# Nanobody variants against a Streptomycetaceae plasmid stabilization protein

The target was a plasmid stabilization protein from Streptomycetaceae.

Target sequence: MTWRWEYEPDQATVAGGAPAGFLAEVEKTADELVRAAEALHLHGPGFQGADEGAKHAFVSGGFFVYMVTPRSELVTIWQVTPDPLF

Starting nanobody, numbered sequentially along the chain: QVQLQESGGGLVQPGGSLRLSCAASGFTFGDAAMSWVRQAPGEGREWVSGINEDGGFADYADSVKGRFTIARDNVKNTLYLLMDSLKSDDTAVYYCAKLTLWRSGGRFRYEYSWGQGTQVTVSS

All structures and binding effects here were computed, and none was tested experimentally.

## CDR3 and CDR1

The first change, p.Phe108Tyr, added a hydroxyl to a CDR3 residue that lay against target Ala54 and Val65 and hydrogen-bonded through its backbone to Gln79. The variant was predicted to perform on par with the running best, so the starting design stayed. Tyr108 kept target Val65 and Gln79 but lost Ala54, while binder Arg107 let go of Gln79.

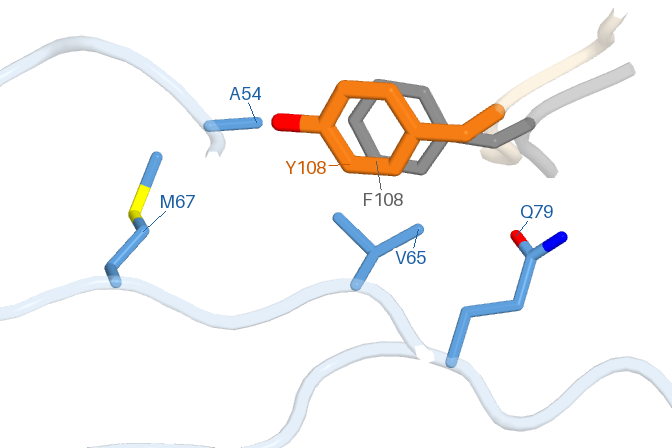
The p.Phe108Tyr change beside target Ala54, Val65 and Gln79, with the old side chain gray, the new one orange and target residues blue. Here and below, any dashes link polar atoms that lie close in one sampled model; only those that persist from model to model count as bonds in the text.

Next came p.Ala33Leu with p.Tyr112Ala. In CDR1, Ala33 had touched target His56; in CDR3, Tyr112 had hydrogen-bonded to target Asp83 and touched Phe86. The predicted binding outlook was negative. No reliable pose emerged, so crowding at 33 and the missing ring at 112 both remained plausible causes.

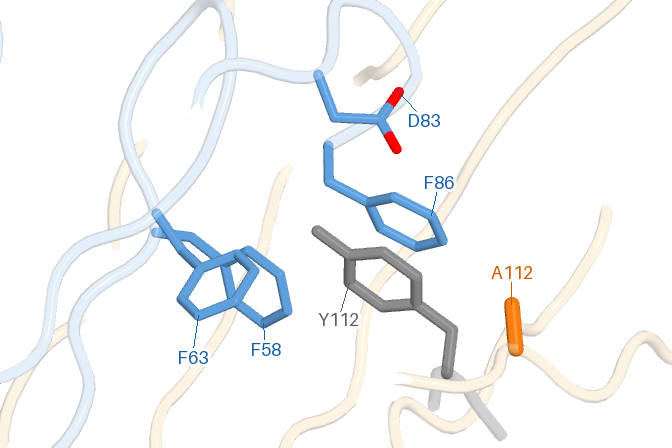
The p.Tyr112Ala change near target Asp83 and Phe86.

Another variant combined p.Ser35Leu and p.Tyr110Val. Ser35 had touched target Phe58, while Tyr110 had rested on target Phe63 and Thr81 and hydrogen-bonded to Asp83. With both in place, the modeled binder matched the running best. Val110 kept only Phe63, but Leu35 added target Phe86 and binder Asp54 formed a salt bridge with target Lys55. Gains may have offset losses.

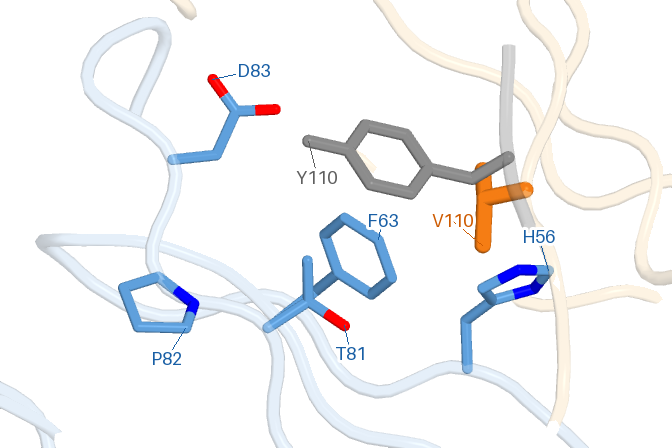
The p.Tyr110Val change near target Phe63, Thr81 and Asp83.

In CDR1, p.Met34Leu replaced a residue that only grazed target Phe58. Given this change, the binder was expected to bind no differently. Leucine made the same marginal contact, probably too little to matter.

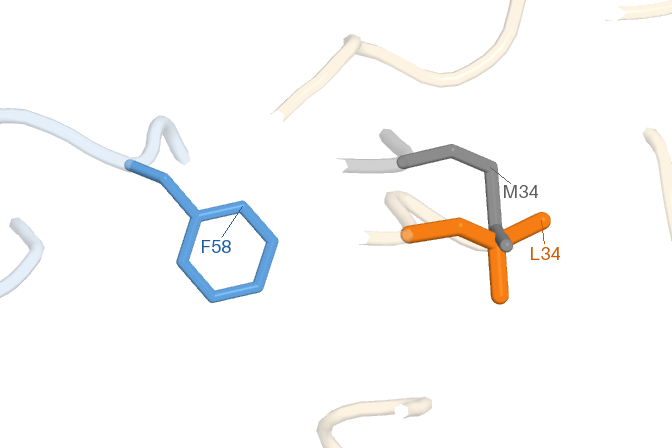
The p.Met34Leu change beside target Phe58.

The pair p.Ala97Gly and p.Tyr112Phe trimmed an alanine with no lasting target contact and removed the hydroxyl from the tyrosine bonded to target Asp83. In simulations, the variant was predicted to bind less favorably than the running best. Its placement was uncertain; a lost hydrogen bond or a looser CDR3 base could have been responsible.

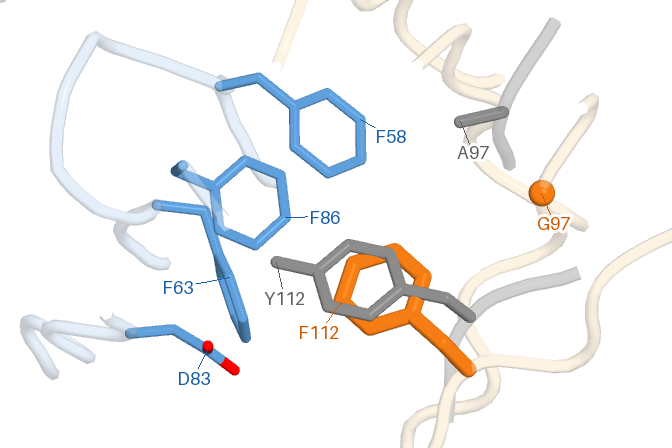
The p.Tyr112Phe and p.Ala97Gly changes with target Phe58, Asp83 and Phe86.

On its own, p.Tyr110Leu replaced the ring that met target Phe63, Thr81 and Asp83. In the model, this looked like a worse binder than the running best. There was no dependable pose, but leucine could not supply tyrosine's flat face or hydroxyl, suggesting that hydrophobicity alone was insufficient.

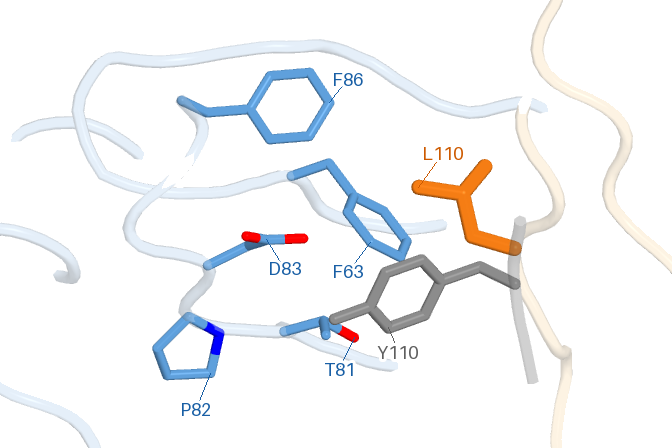
The p.Tyr110Leu change near target Phe63, Thr81 and Asp83.

Within CDR3, p.Leu101Ile came with p.Arg107Asn. Leu101 had nestled against target His56, Phe63 and Val65, and Arg107 against Gln79. The variant was predicted to perform worse than the running best. The complex was poorly defined. Branching nearer the backbone may have hurt at 101, though this pair could not establish that.

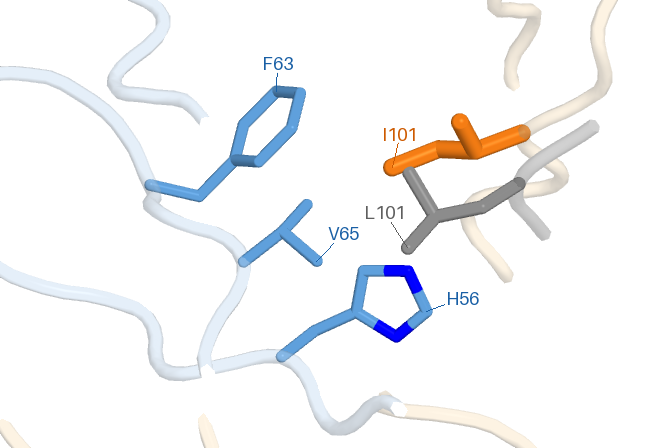
The p.Leu101Ile change among target His56, Phe63 and Val65.

The changes p.Ser35Asp and p.Phe108Leu altered the serine on target Phe58 and the ring on target Ala54 and Val65. The computed binding outlook was negative. No trustworthy pose resulted; burying a charge against Phe58, losing aromatic surface, or both might have explained it.

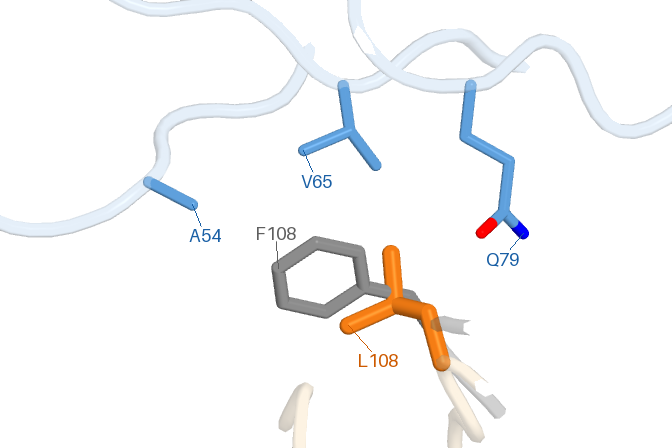
The p.Phe108Leu change near target Ala54, Val65 and Gln79.

## CDR3 along the target's C-terminal stretch

The next variant joined p.Gly106Arg to p.Phe108Tyr. Gly106 had made no persistent contact, whereas Phe108 had met target Ala54, Val65 and Gln79. With both in place, the binder was predicted to outperform the running best, and both were carried forward.

Arg106 lay against target Trp78 and hydrogen-bonded to the backbones of target Glu8 and Trp78. Tyr108 kept the old ring's contacts and added Trp78. Because p.Phe108Tyr alone had been neutral, the gain probably depended on arginine's reach and hydrogen-bond donors, perhaps in cooperation with the tyrosine.

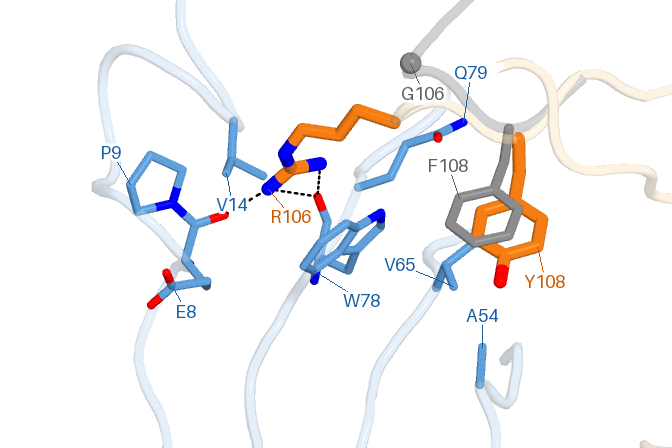
The p.Gly106Arg and p.Phe108Tyr changes with target Glu8, Val65, Trp78 and Gln79.

Then p.Tyr108Asn put a small amide where the ring had covered target Ala54, Val65 and Trp78. Given this change, the binder was expected to bind far worse. It could not be placed reliably; asparagine was presumably too short and polar for that hydrophobic patch.

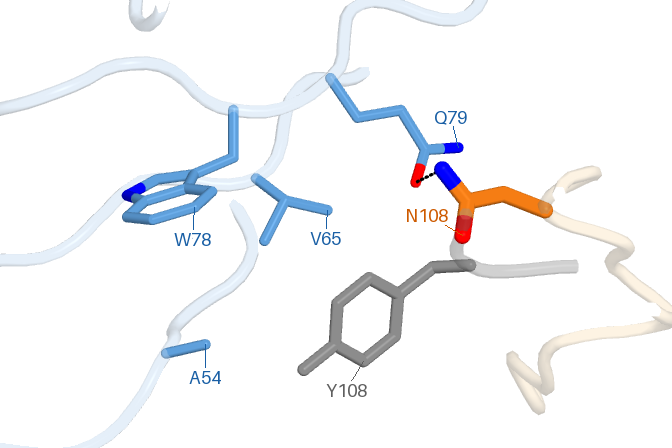
The p.Tyr108Asn change near target Ala54, Val65 and Trp78.

Tried alone, p.Arg107Asn shortened the side chain resting on target Gln79. In simulations, the variant was predicted to bind as favorably as the running best, and it was not kept. Asn107 hardly reached Gln79, so that contact seemed dispensable. This cast suspicion on Ile101 in the earlier pair, although the background differed.

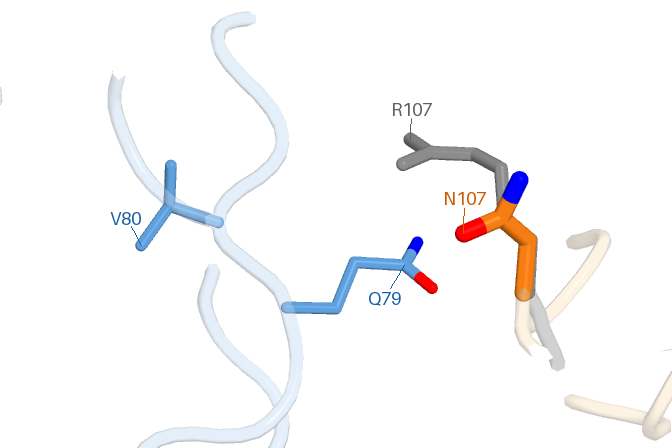
The p.Arg107Asn change beside target Gln79 and Val80.

With p.Tyr110Lys, a flexible cation replaced the ring contacting target Phe63, Thr81 and Asp83. The modeled variant looked like a far worse binder than the running best. No clear pose emerged. Any attraction to Asp83 apparently could not make up for the tyrosine's fit.

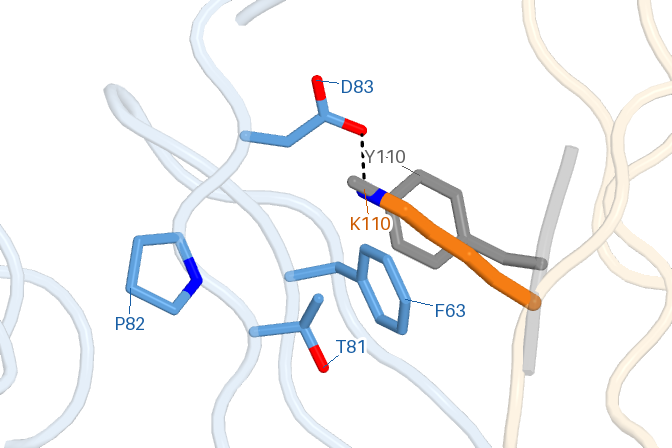
The p.Tyr110Lys change near target Phe63, Thr81 and Asp83.

Nearby, p.Tyr112Arg replaced a ring that now leaned on target Phe86. The variant was predicted to perform worse than the running best. Arg112 formed a salt bridge with target Asp83 and touched Leu85, but left Phe86. The charge pair was probably worth less than the tyrosine's packing.

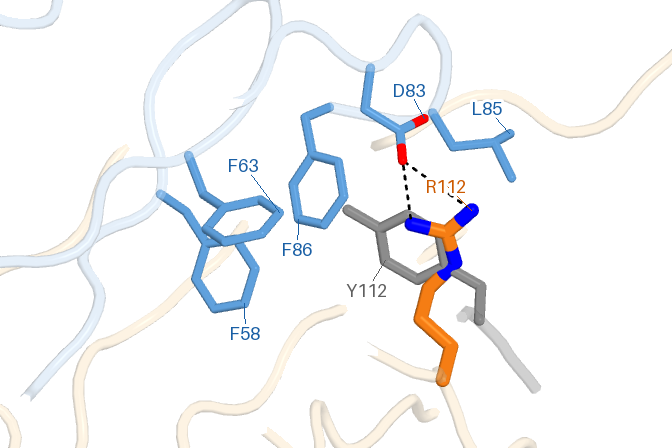
The p.Tyr112Arg change with target Asp83, Leu85 and Phe86.

The change p.Tyr108Thr substituted a short, branched side chain for the ring over target Ala54, Val65 and Trp78. The predicted binding outlook was strongly negative. The pose was unresolved, but threonine likely could not span the patch, despite also carrying a hydroxyl.

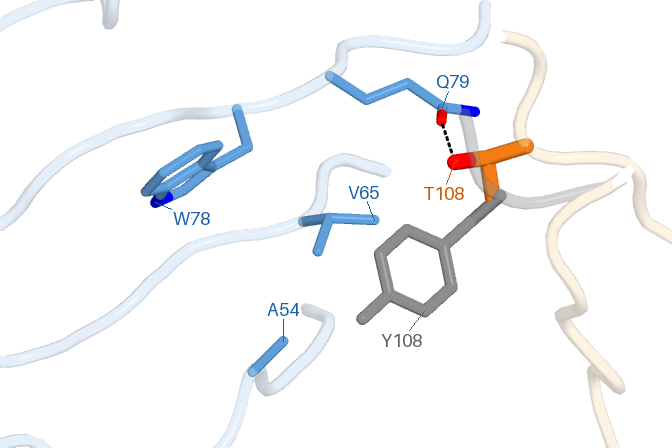
The p.Tyr108Thr change near target Ala54, Val65 and Trp78.

## CDR2 and CDR3 around the target's strands

One variant paired p.Leu99Trp with p.Arg106Met. Leu99 had sat among target His56, Phe58 and Phe63, and Arg106 had bonded to target Glu8 and Trp78. With these in place, the modeled binder underperformed the running best. The pose shifted, Trp99 lost Phe58, and Met106 held no stable contact. Excess bulk at 99 and missing donors at 106 were both possible causes.

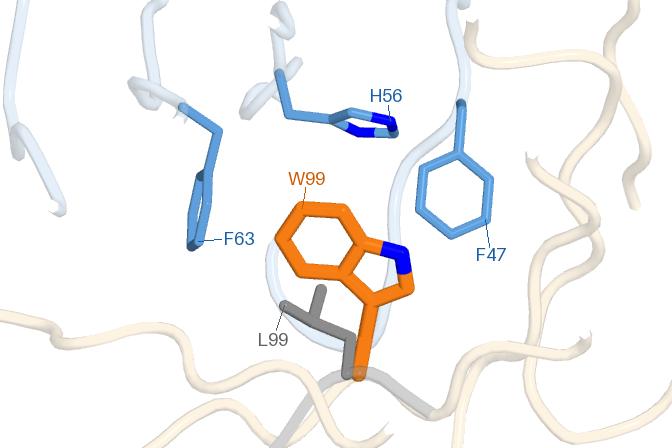
The p.Leu99Trp change near target His56 and Phe63, with the old binder overlaid on the new pose.

In CDR2, p.Ile51Leu altered a residue that only brushed target Phe58. Given this change, the binder was expected to bind no differently. Leu51 had no regular partner. Binder Asn52 and Glu53 gained hydrogen bonds to the target backbone, while binder Trp47 and Phe57 lost some packing, perhaps an even trade.

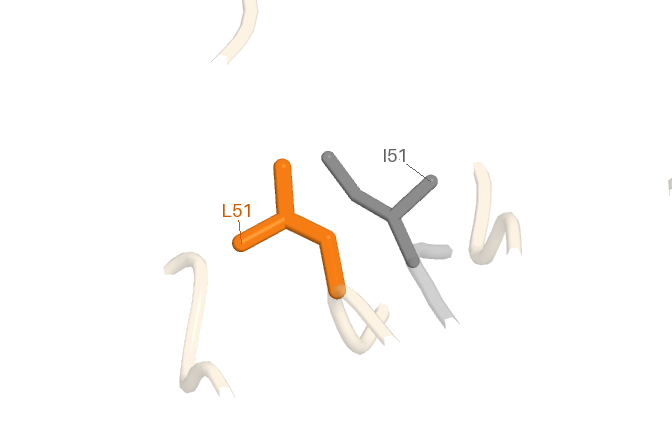
The p.Ile51Leu change, with no target residue close enough to draw.

Also in CDR2, p.Phe57Arg came with p.Ala58Thr. Binder Phe57 had touched Thr29 and Leu33 on a target helix; Ala58 had no consistent contact. In simulations, the variant was predicted to bind as favorably as the running best, which stayed unchanged. Arg57 kept only Leu33 and Thr58 gained nothing, suggesting a tolerant edge.

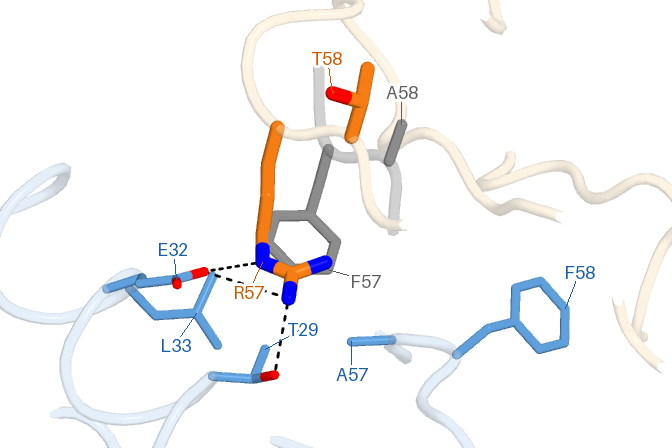
The p.Phe57Arg and p.Ala58Thr changes near target Thr29, Glu32 and Leu33.

In CDR3, p.Leu101Thr put a smaller, polar residue where leucine had touched target His56 and Phe63. In the model, this looked like a far better binder than the running best, and it was carried forward.

Thr101 kept both contacts and added a hydrogen bond to His56. Binder Asn52 also bonded to target Tyr66, and binder Glu53 to the His56 backbone. Threonine plausibly suited this mixed surface by offering the histidine a hydroxyl while retaining a methyl group for packing. Isoleucine had shared its branching but lacked that hydroxyl.

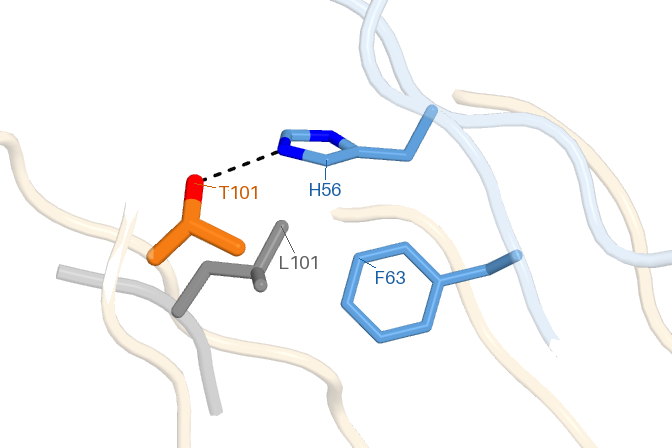
The p.Leu101Thr change beside target His56 and Phe63.

With p.Tyr108His, a smaller, more polar ring replaced the one against target Ala54, Val65 and Gln79. The variant was predicted to perform far worse than the running best. His108 touched and hydrogen-bonded to Gln79 but lost Ala54 and Val65, suggesting that this position needed broad hydrophobic coverage as well as aromaticity.

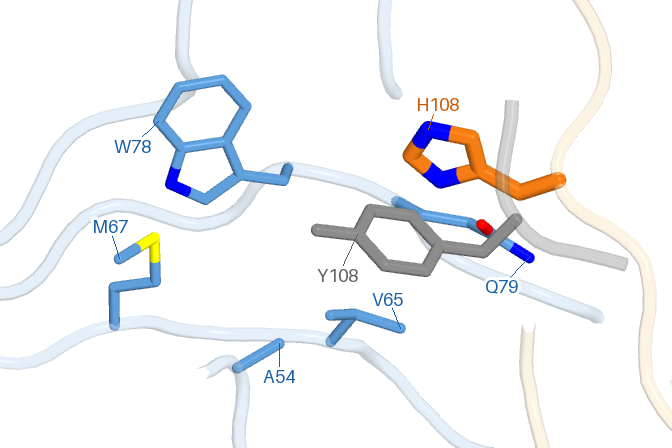
The p.Tyr108His change near target Ala54, Val65 and Gln79.

## The whole interface

The best design carried p.Leu101Thr, p.Gly106Arg and p.Phe108Tyr. It was predicted to bind far better than the start, with moderate confidence in its interface.

Final sequence: QVQLQESGGGLVQPGGSLRLSCAASGFTFGDAAMSWVRQAPGEGREWVSGINEDGGFADYADSVKGRFTIARDNVKNTLYLLMDSLKSDDTAVYYCAKLTTWRSGRRYRYEYSWGQGTQVTVSS

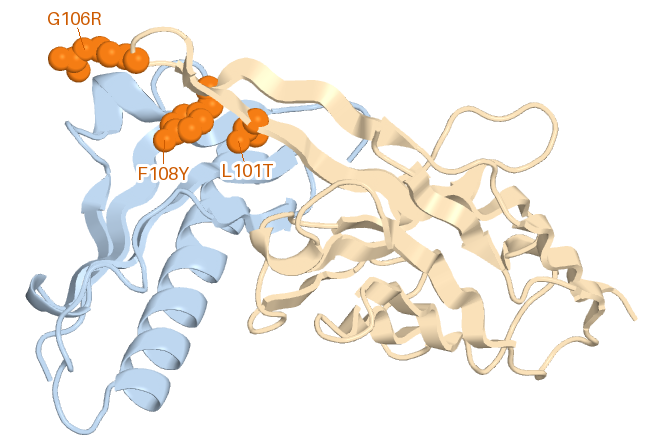
The final complex, with the target pale blue, the binder pale orange and the changed side chains as orange spheres.

The predictions favored a CDR3 anchored by large aromatic residues: tyrosine or phenylalanine at 108 over target Ala54 and Val65, Tyr110 against target Phe63 and Asp83, and Tyr112 against target Leu85 and Phe86. Around target His56 and Phe63, they favored small, hydrogen-bonding Thr101 beside the retained Leu99, while framework Trp47 covered target Phe58. Arginine at 106 was favored alongside Tyr108, although its contacts were not evident in the final model.

Binder positions 34, 51, 57, 58 and 107 tolerated the changes tried. The predictions argued against smaller polar residues at 108, against losing the ring at 110 without compensation elsewhere, and against trading Tyr110 or Tyr112 for a positive charge near target Asp83.